# A minibinder against an actinomycete carrier domain

The starting design was a 94-residue helical minibinder, modelled against a carrier domain-containing protein from Actinomycetes, possibly one domain of a larger chain.

Starting design: SEEEAKAAYDAQLYLVENEGIFEGDEEALRLLELIRRFRRSRSREDAEEIVRRQRGLLERHANAPISMGQAFRILRKYSRIKRIVLRLAAEAAA

Target: MSADLSTIDDAVRDNLSRVLSKPVDPADFDPDRDLAEGYGLTSMQKVMFLMSACDDTGVALETFTEPDVAAMKTLRDVTDALAGAVAG

Structure prediction before any mutation:
Amino acid sequence: MSADLSTIDDAVRDNLSRVLSKPVDPADFDPDRDLAEGYGLTSMQKVMFLMSACDDTGVALETFTEPDVAAMKTLRDVTDALAGAVAG
Amino acid sequence: SEEEAKAAYDAQLYLVENEGIFEGDEEALRLLELIRRFRRSRSREDAEEIVRRQRGLLERHANAPISMGQAFRILRKYSRIKRIVLRLAAEAAA
């Protein structure tokens, strides 16, 4: 059974919270804020976050190309990309 | 299969030999040894330890000044290693 969008969104938010060094309630993330500039994610942290979210949603990280990952600038971008990968 | 277990070992070896952020990193070398042990044991305990040590190693390098491309290449290999060891351990337990 494919995960629905809200389940994917929860997983993404939880993984973003775990990657950041300061406590942020997952519900408080702005889905349209730039991850690097708004939350200070490094390149390594961003890919660690994506890998963990992929694991939690059953998506293989290999589904994405380097340009795909570079285009994921916000939490919404990541959730949408994972939802698309889960669907098919 | 032993081919997949060898592929996991070879991926870690490649990272140790070719990625500068791991130069001199004794934890990356210990992970290589642990994967070698896993090739024989196929135990869930060893697979889980590999995954746990991967996360710790990556967290230690979270602030490394590397490009998105370098980060993605490294993490794709770790994702593959994780997938292989967990699957092989599950198959051995069945």

All structures and binding outcomes here are predictions, with no measured affinities behind them.

The binder's helix 4 supplied most of the interface. Its Met68, Ala71, Phe72, Leu75 and Ser79 covered a largely nonpolar target surface that included Val47, Met51, Leu61 and Val69, while its Lys82 and Arg83 formed salt bridges with target Asp55 and Glu62, respectively. From binder helix 3, Leu58 rested against target Met48, and in the following loop the backbone of Ala62 hydrogen-bonded to target Thr42.

## The charged edge and helix 3

R83L left predicted binding about unchanged. Binder Arg83 had paired with target Glu62, whereas leucine found no lasting partner, suggesting that this salt bridge contributed little. The starting design remained the baseline.

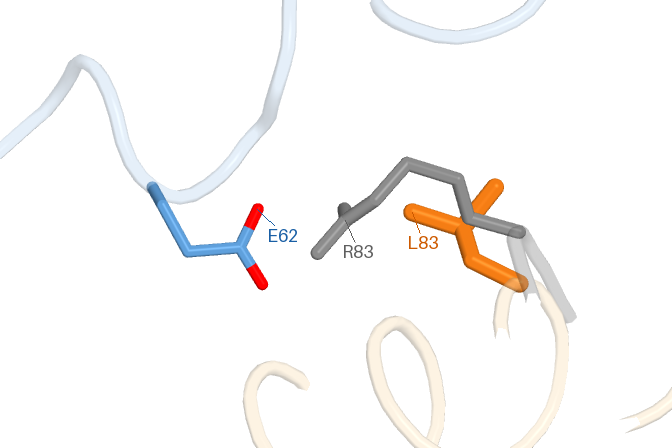
R83L beside target Glu62, with the old side chain in gray, the new one in orange and target residues in blue. Here and below, any dashes link polar atoms that lie close in one sampled model; only those that persist from model to model count as bonds in the text.

R55W outperformed the baseline in silico and was carried forward. Arginine at this helix 3 position had made no steady contact, but tryptophan lay against target Arg18, Val19, Met48, Met51 and Ser52. Its broad ring probably buried enough surface to outweigh a lost contact between binder Leu75 and target Met44.

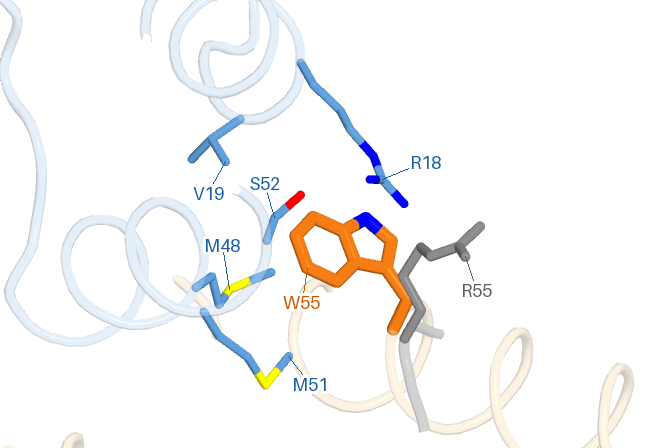
R55W with target Arg18, Val19, Met48, Met51 and Ser52.

L58M/H61Y was predicted to be harmless but no help, and was not kept. Binder Leu58 had contacted target Met44 and Met48, and the similarly nonpolar methionine retained the latter. Binder residue 61 only grazed target Met44, whether histidine or tyrosine.

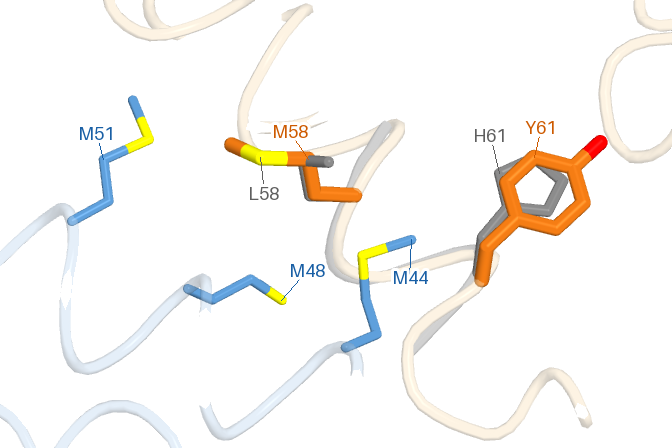
L58M/H61Y with target Met44, Met48 and Met51.

E59S made no appreciable difference to predicted binding, so the baseline stood. Glutamate and serine both merely brushed target Met48 from helix 3, and the charge seemed to matter little.

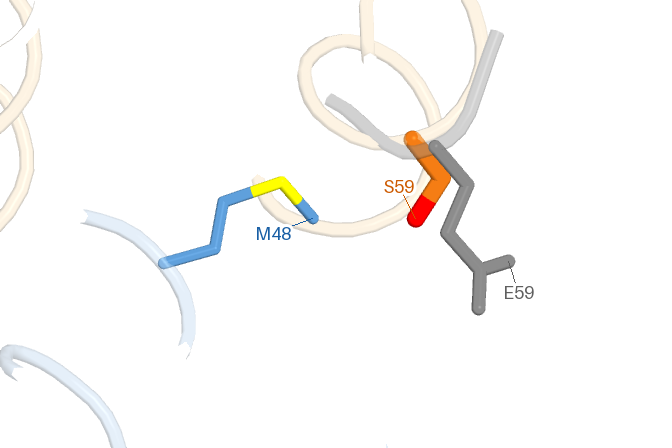
E59S beside target Met48.

## Around target Glu62 and Met48

R76M performed about as well as the baseline in silico and was set aside. Methionine settled against target Leu61 and Glu62, which the helix 4 arginine had only skimmed. Losses elsewhere, including the contact of binder Trp55 with target Val19, may have offset this.

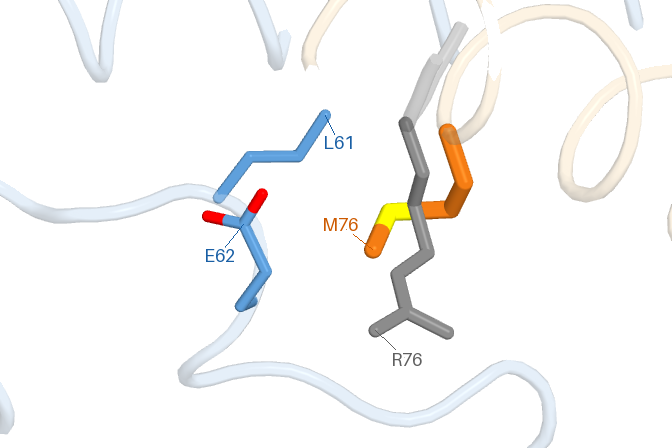
R76M with target Leu61 and Glu62.

With E59I, predicted binding was essentially unchanged, as was the baseline. Isoleucine made fuller contact with target Met48 than glutamate had, a reminder that an added nonpolar contact need not bring a benefit.

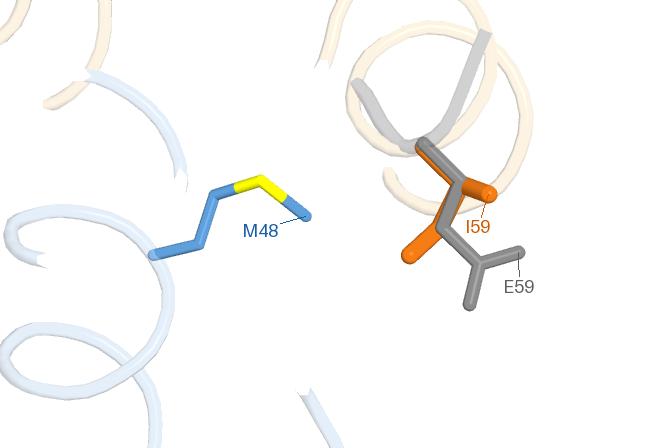
E59I beside target Met48.

E59N was predicted to be neutral and was not retained. Asparagine, like glutamate, stayed at the fringe of target Met48, while binder Arg76 gained contact with target Leu61. Position 59 thus appeared indifferent to quite different chemistries.

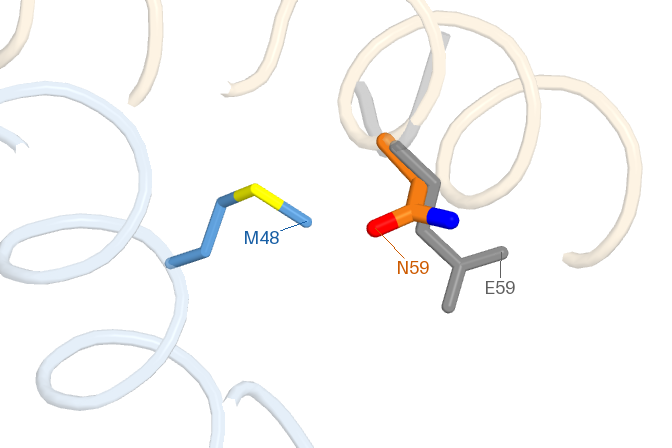
E59N beside target Met48.

L58P/R80H was predicted to destabilize the complex severely and was dropped. Binder Leu58 had lain against target Met44 and Met48, and binder Arg80 had scarcely reached target Glu62. The variant could not be placed reliably, so its contacts offer no explanation. Proline lacks the backbone hydrogen-bond donor that helices use and may have disrupted helix 3, though neither mutation was tested alone.

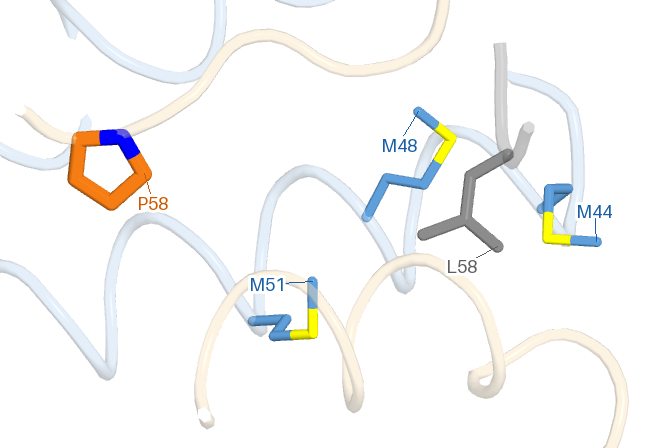
L58P, laid onto the earlier design's pose, with target Met44, Met48 and Met51.

W55Q/S79L underperformed in silico and was discarded. Glutamine kept only glancing contact with target Met48 and Met51, giving up the patch that tryptophan had covered. Leucine at binder position 79 met target Met51 and Leu61, as serine had. Losing the ring is the likelier cause, although S79L could have contributed.

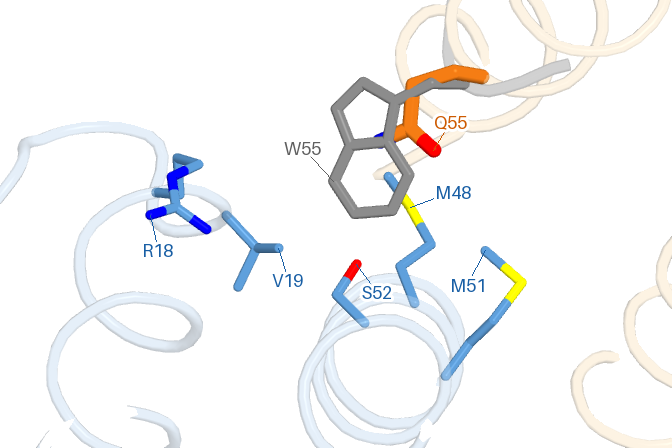
W55Q with target Arg18, Val19, Met48, Met51 and Ser52.

## The start of helix 4 and the neighbouring helix

The F72L variant was predicted to bind more tightly and became the baseline. Leucine preserved phenylalanine's contacts with target Leu61, Glu66 and Val69, but not Thr65. Meanwhile, binder Ile66 reached target Met44, and binder Arg76 gained a hydrogen bond to the backbone of target Phe64. The smaller side chain may have let its neighbours sit more closely.

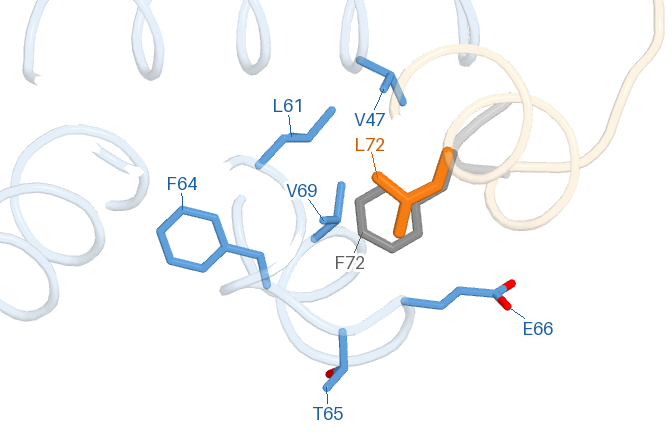
F72L with target Val47, Leu61, Phe64, Thr65, Glu66 and Val69.

E4A/M68A reduced predicted binding and was not kept. Binder position 4, in helix 1, had no stable target contact in either form. Binder Met68 had spanned target Ser43, Lys46 and Val69, whereas alanine only grazed target Ser43 and Val47. Removing the long side chain probably left that surface poorly covered.

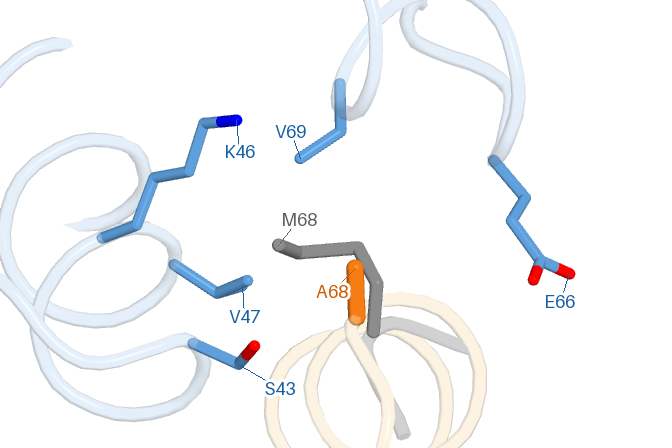
M68A with target Ser43, Lys46, Val47, Glu66 and Val69.

L58G/R83P was predicted to be very harmful and was rejected. Glycine hardly reached target Met44 and Met48, where leucine had nestled, and proline removed the salt bridge to target Glu62. Binder Leu72 and Leu75 also exchanged some partners. Since R83L had lost the same bridge harmlessly, lost packing at position 58 or helix disruption by either new residue is more plausible.

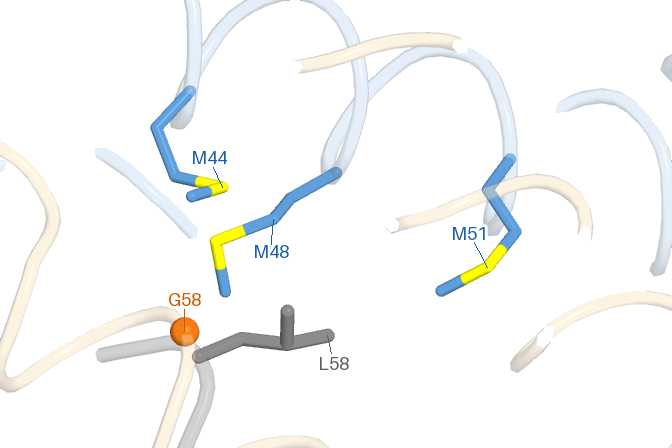
L58G with target Met44, Met48 and Met51.

G56A matched the baseline in silico and was not adopted. Alanine generally suits helices better than glycine, but neither residue engaged the target steadily from this helix 3 position.

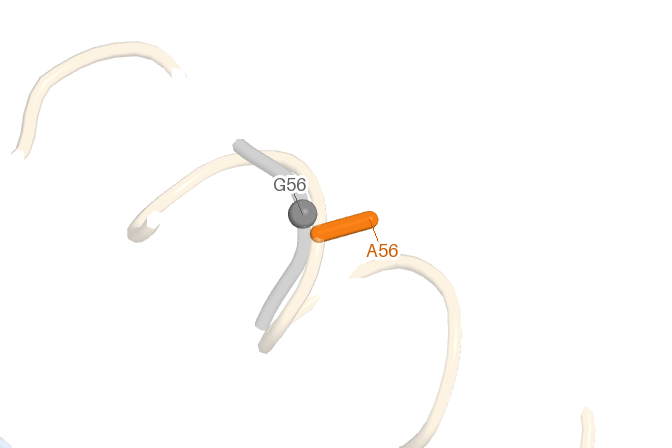
G56A, with no target residue close enough to be drawn.

## The middle of the interface

M68H/L72M was predicted to bind more weakly, so the baseline held. Histidine hydrogen-bonded to target Lys46 and traded target Val69 for Ala70. Methionine at binder position 72 kept target Val69 and gained Val47, but lost Leu61 and Glu66. The new hydrogen bond apparently could not compensate for the altered packing, though either mutation might be responsible.

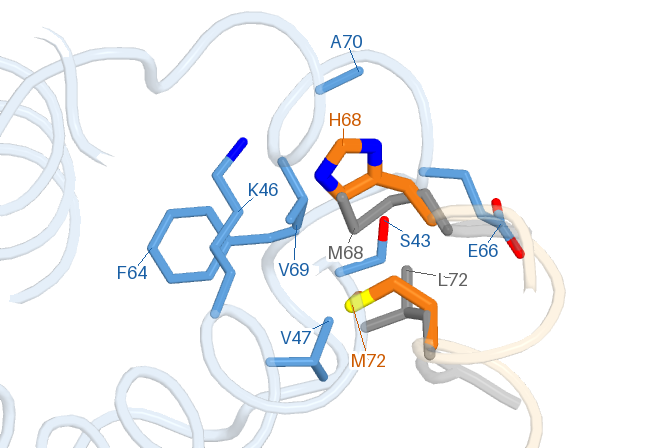
M68H/L72M with target residues including Ser43, Lys46, Val47, Glu66, Val69 and Ala70.

A71V/L75V left predicted binding much the same and was not carried forward. The larger residue at binder position 71 added target Met44, while the smaller one at 75 lost target Met48 but kept Val47 and Met51. These positions lie a helical turn apart, so their changes in size may have balanced.

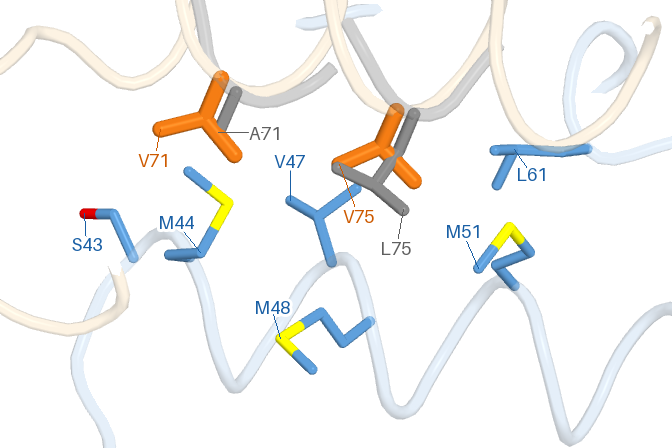
A71V/L75V with target Ser43, Met44, Val47, Met48, Met51 and Leu61.

R76K/Y78V improved predicted binding and became the baseline. Lysine reproduced arginine's contacts with target Leu61 and Glu62 and its hydrogen bond to the backbone of target Phe64. Valine sat against target Met51, which tyrosine had only brushed, while binder Leu58 lost target Met44. A snugger nonpolar fit at position 78 is plausible, but neither mutation can be credited alone.

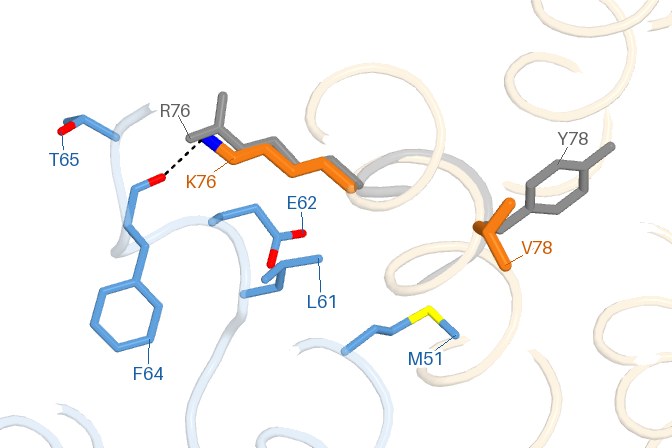
R76K/Y78V with target Met51, Leu61, Glu62, Phe64 and Thr65.

W55H/A71L underperformed by a wide margin in silico and was dropped. Histidine held none of tryptophan's contacts. Leucine at binder position 71 traded target Ser43 for Met44, and the hydrogen bond between binder Ala62 and target Thr42 disappeared. The uncovered patch and crowding near the loop may both have contributed.

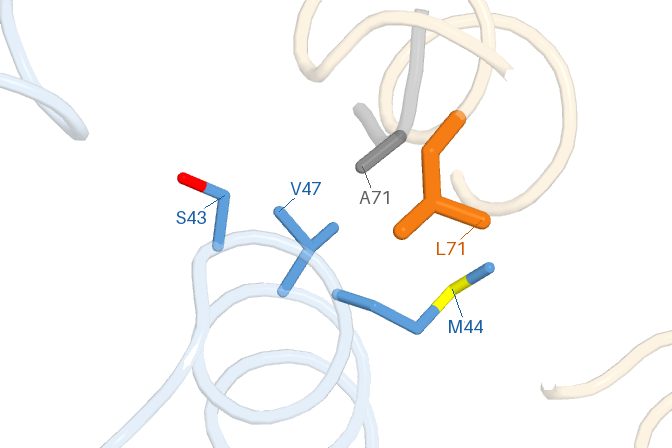
A71L with target Ser43, Met44 and Val47.

## The whole interface

The best design carried R55W/F72L/R76K/Y78V and far outperformed the start in silico, with a confidently predicted interface.

Final design: SEEEAKAAYDAQLYLVENEGIFEGDEEALRLLELIRRFRRSRSREDAEEIVRRQWGLLERHANAPISMGQALRILKKVSRIKRIVLRLAAEAAA

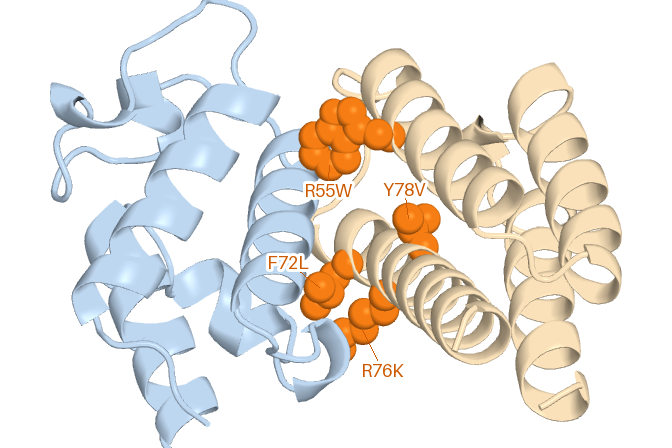
The final complex, with the target in pale blue, the binder in pale orange and the side chains changed by R55W/F72L/R76K/Y78V as orange spheres.

The predictions favor nonpolar coverage of target Val47, Met48, Met51, Leu61 and Val69. On the binder, that means a broad tryptophan at 55, leucine or methionine at 58, a long methionine at 68, and leucine rather than phenylalanine at 72. Small Ala71 with Leu75 suits the binder's centre, although valines at both were tolerated. Binder Lys76, bonded to the target backbone, was favored together with compact Val78.

The final model also had backbone hydrogen bonds from binder Ala62 and Gly69 to target Thr42 and Glu66, respectively, and kept both starting salt bridges, though the one from binder Arg83 appeared dispensable. The mutations tried at binder positions 56 and 59 offered nothing. The predictions argue against proline or glycine at helical contact positions, smaller residues at 55 or 68, and leucine-sized bulk at 71, with the caution that each of these warnings comes from paired mutations.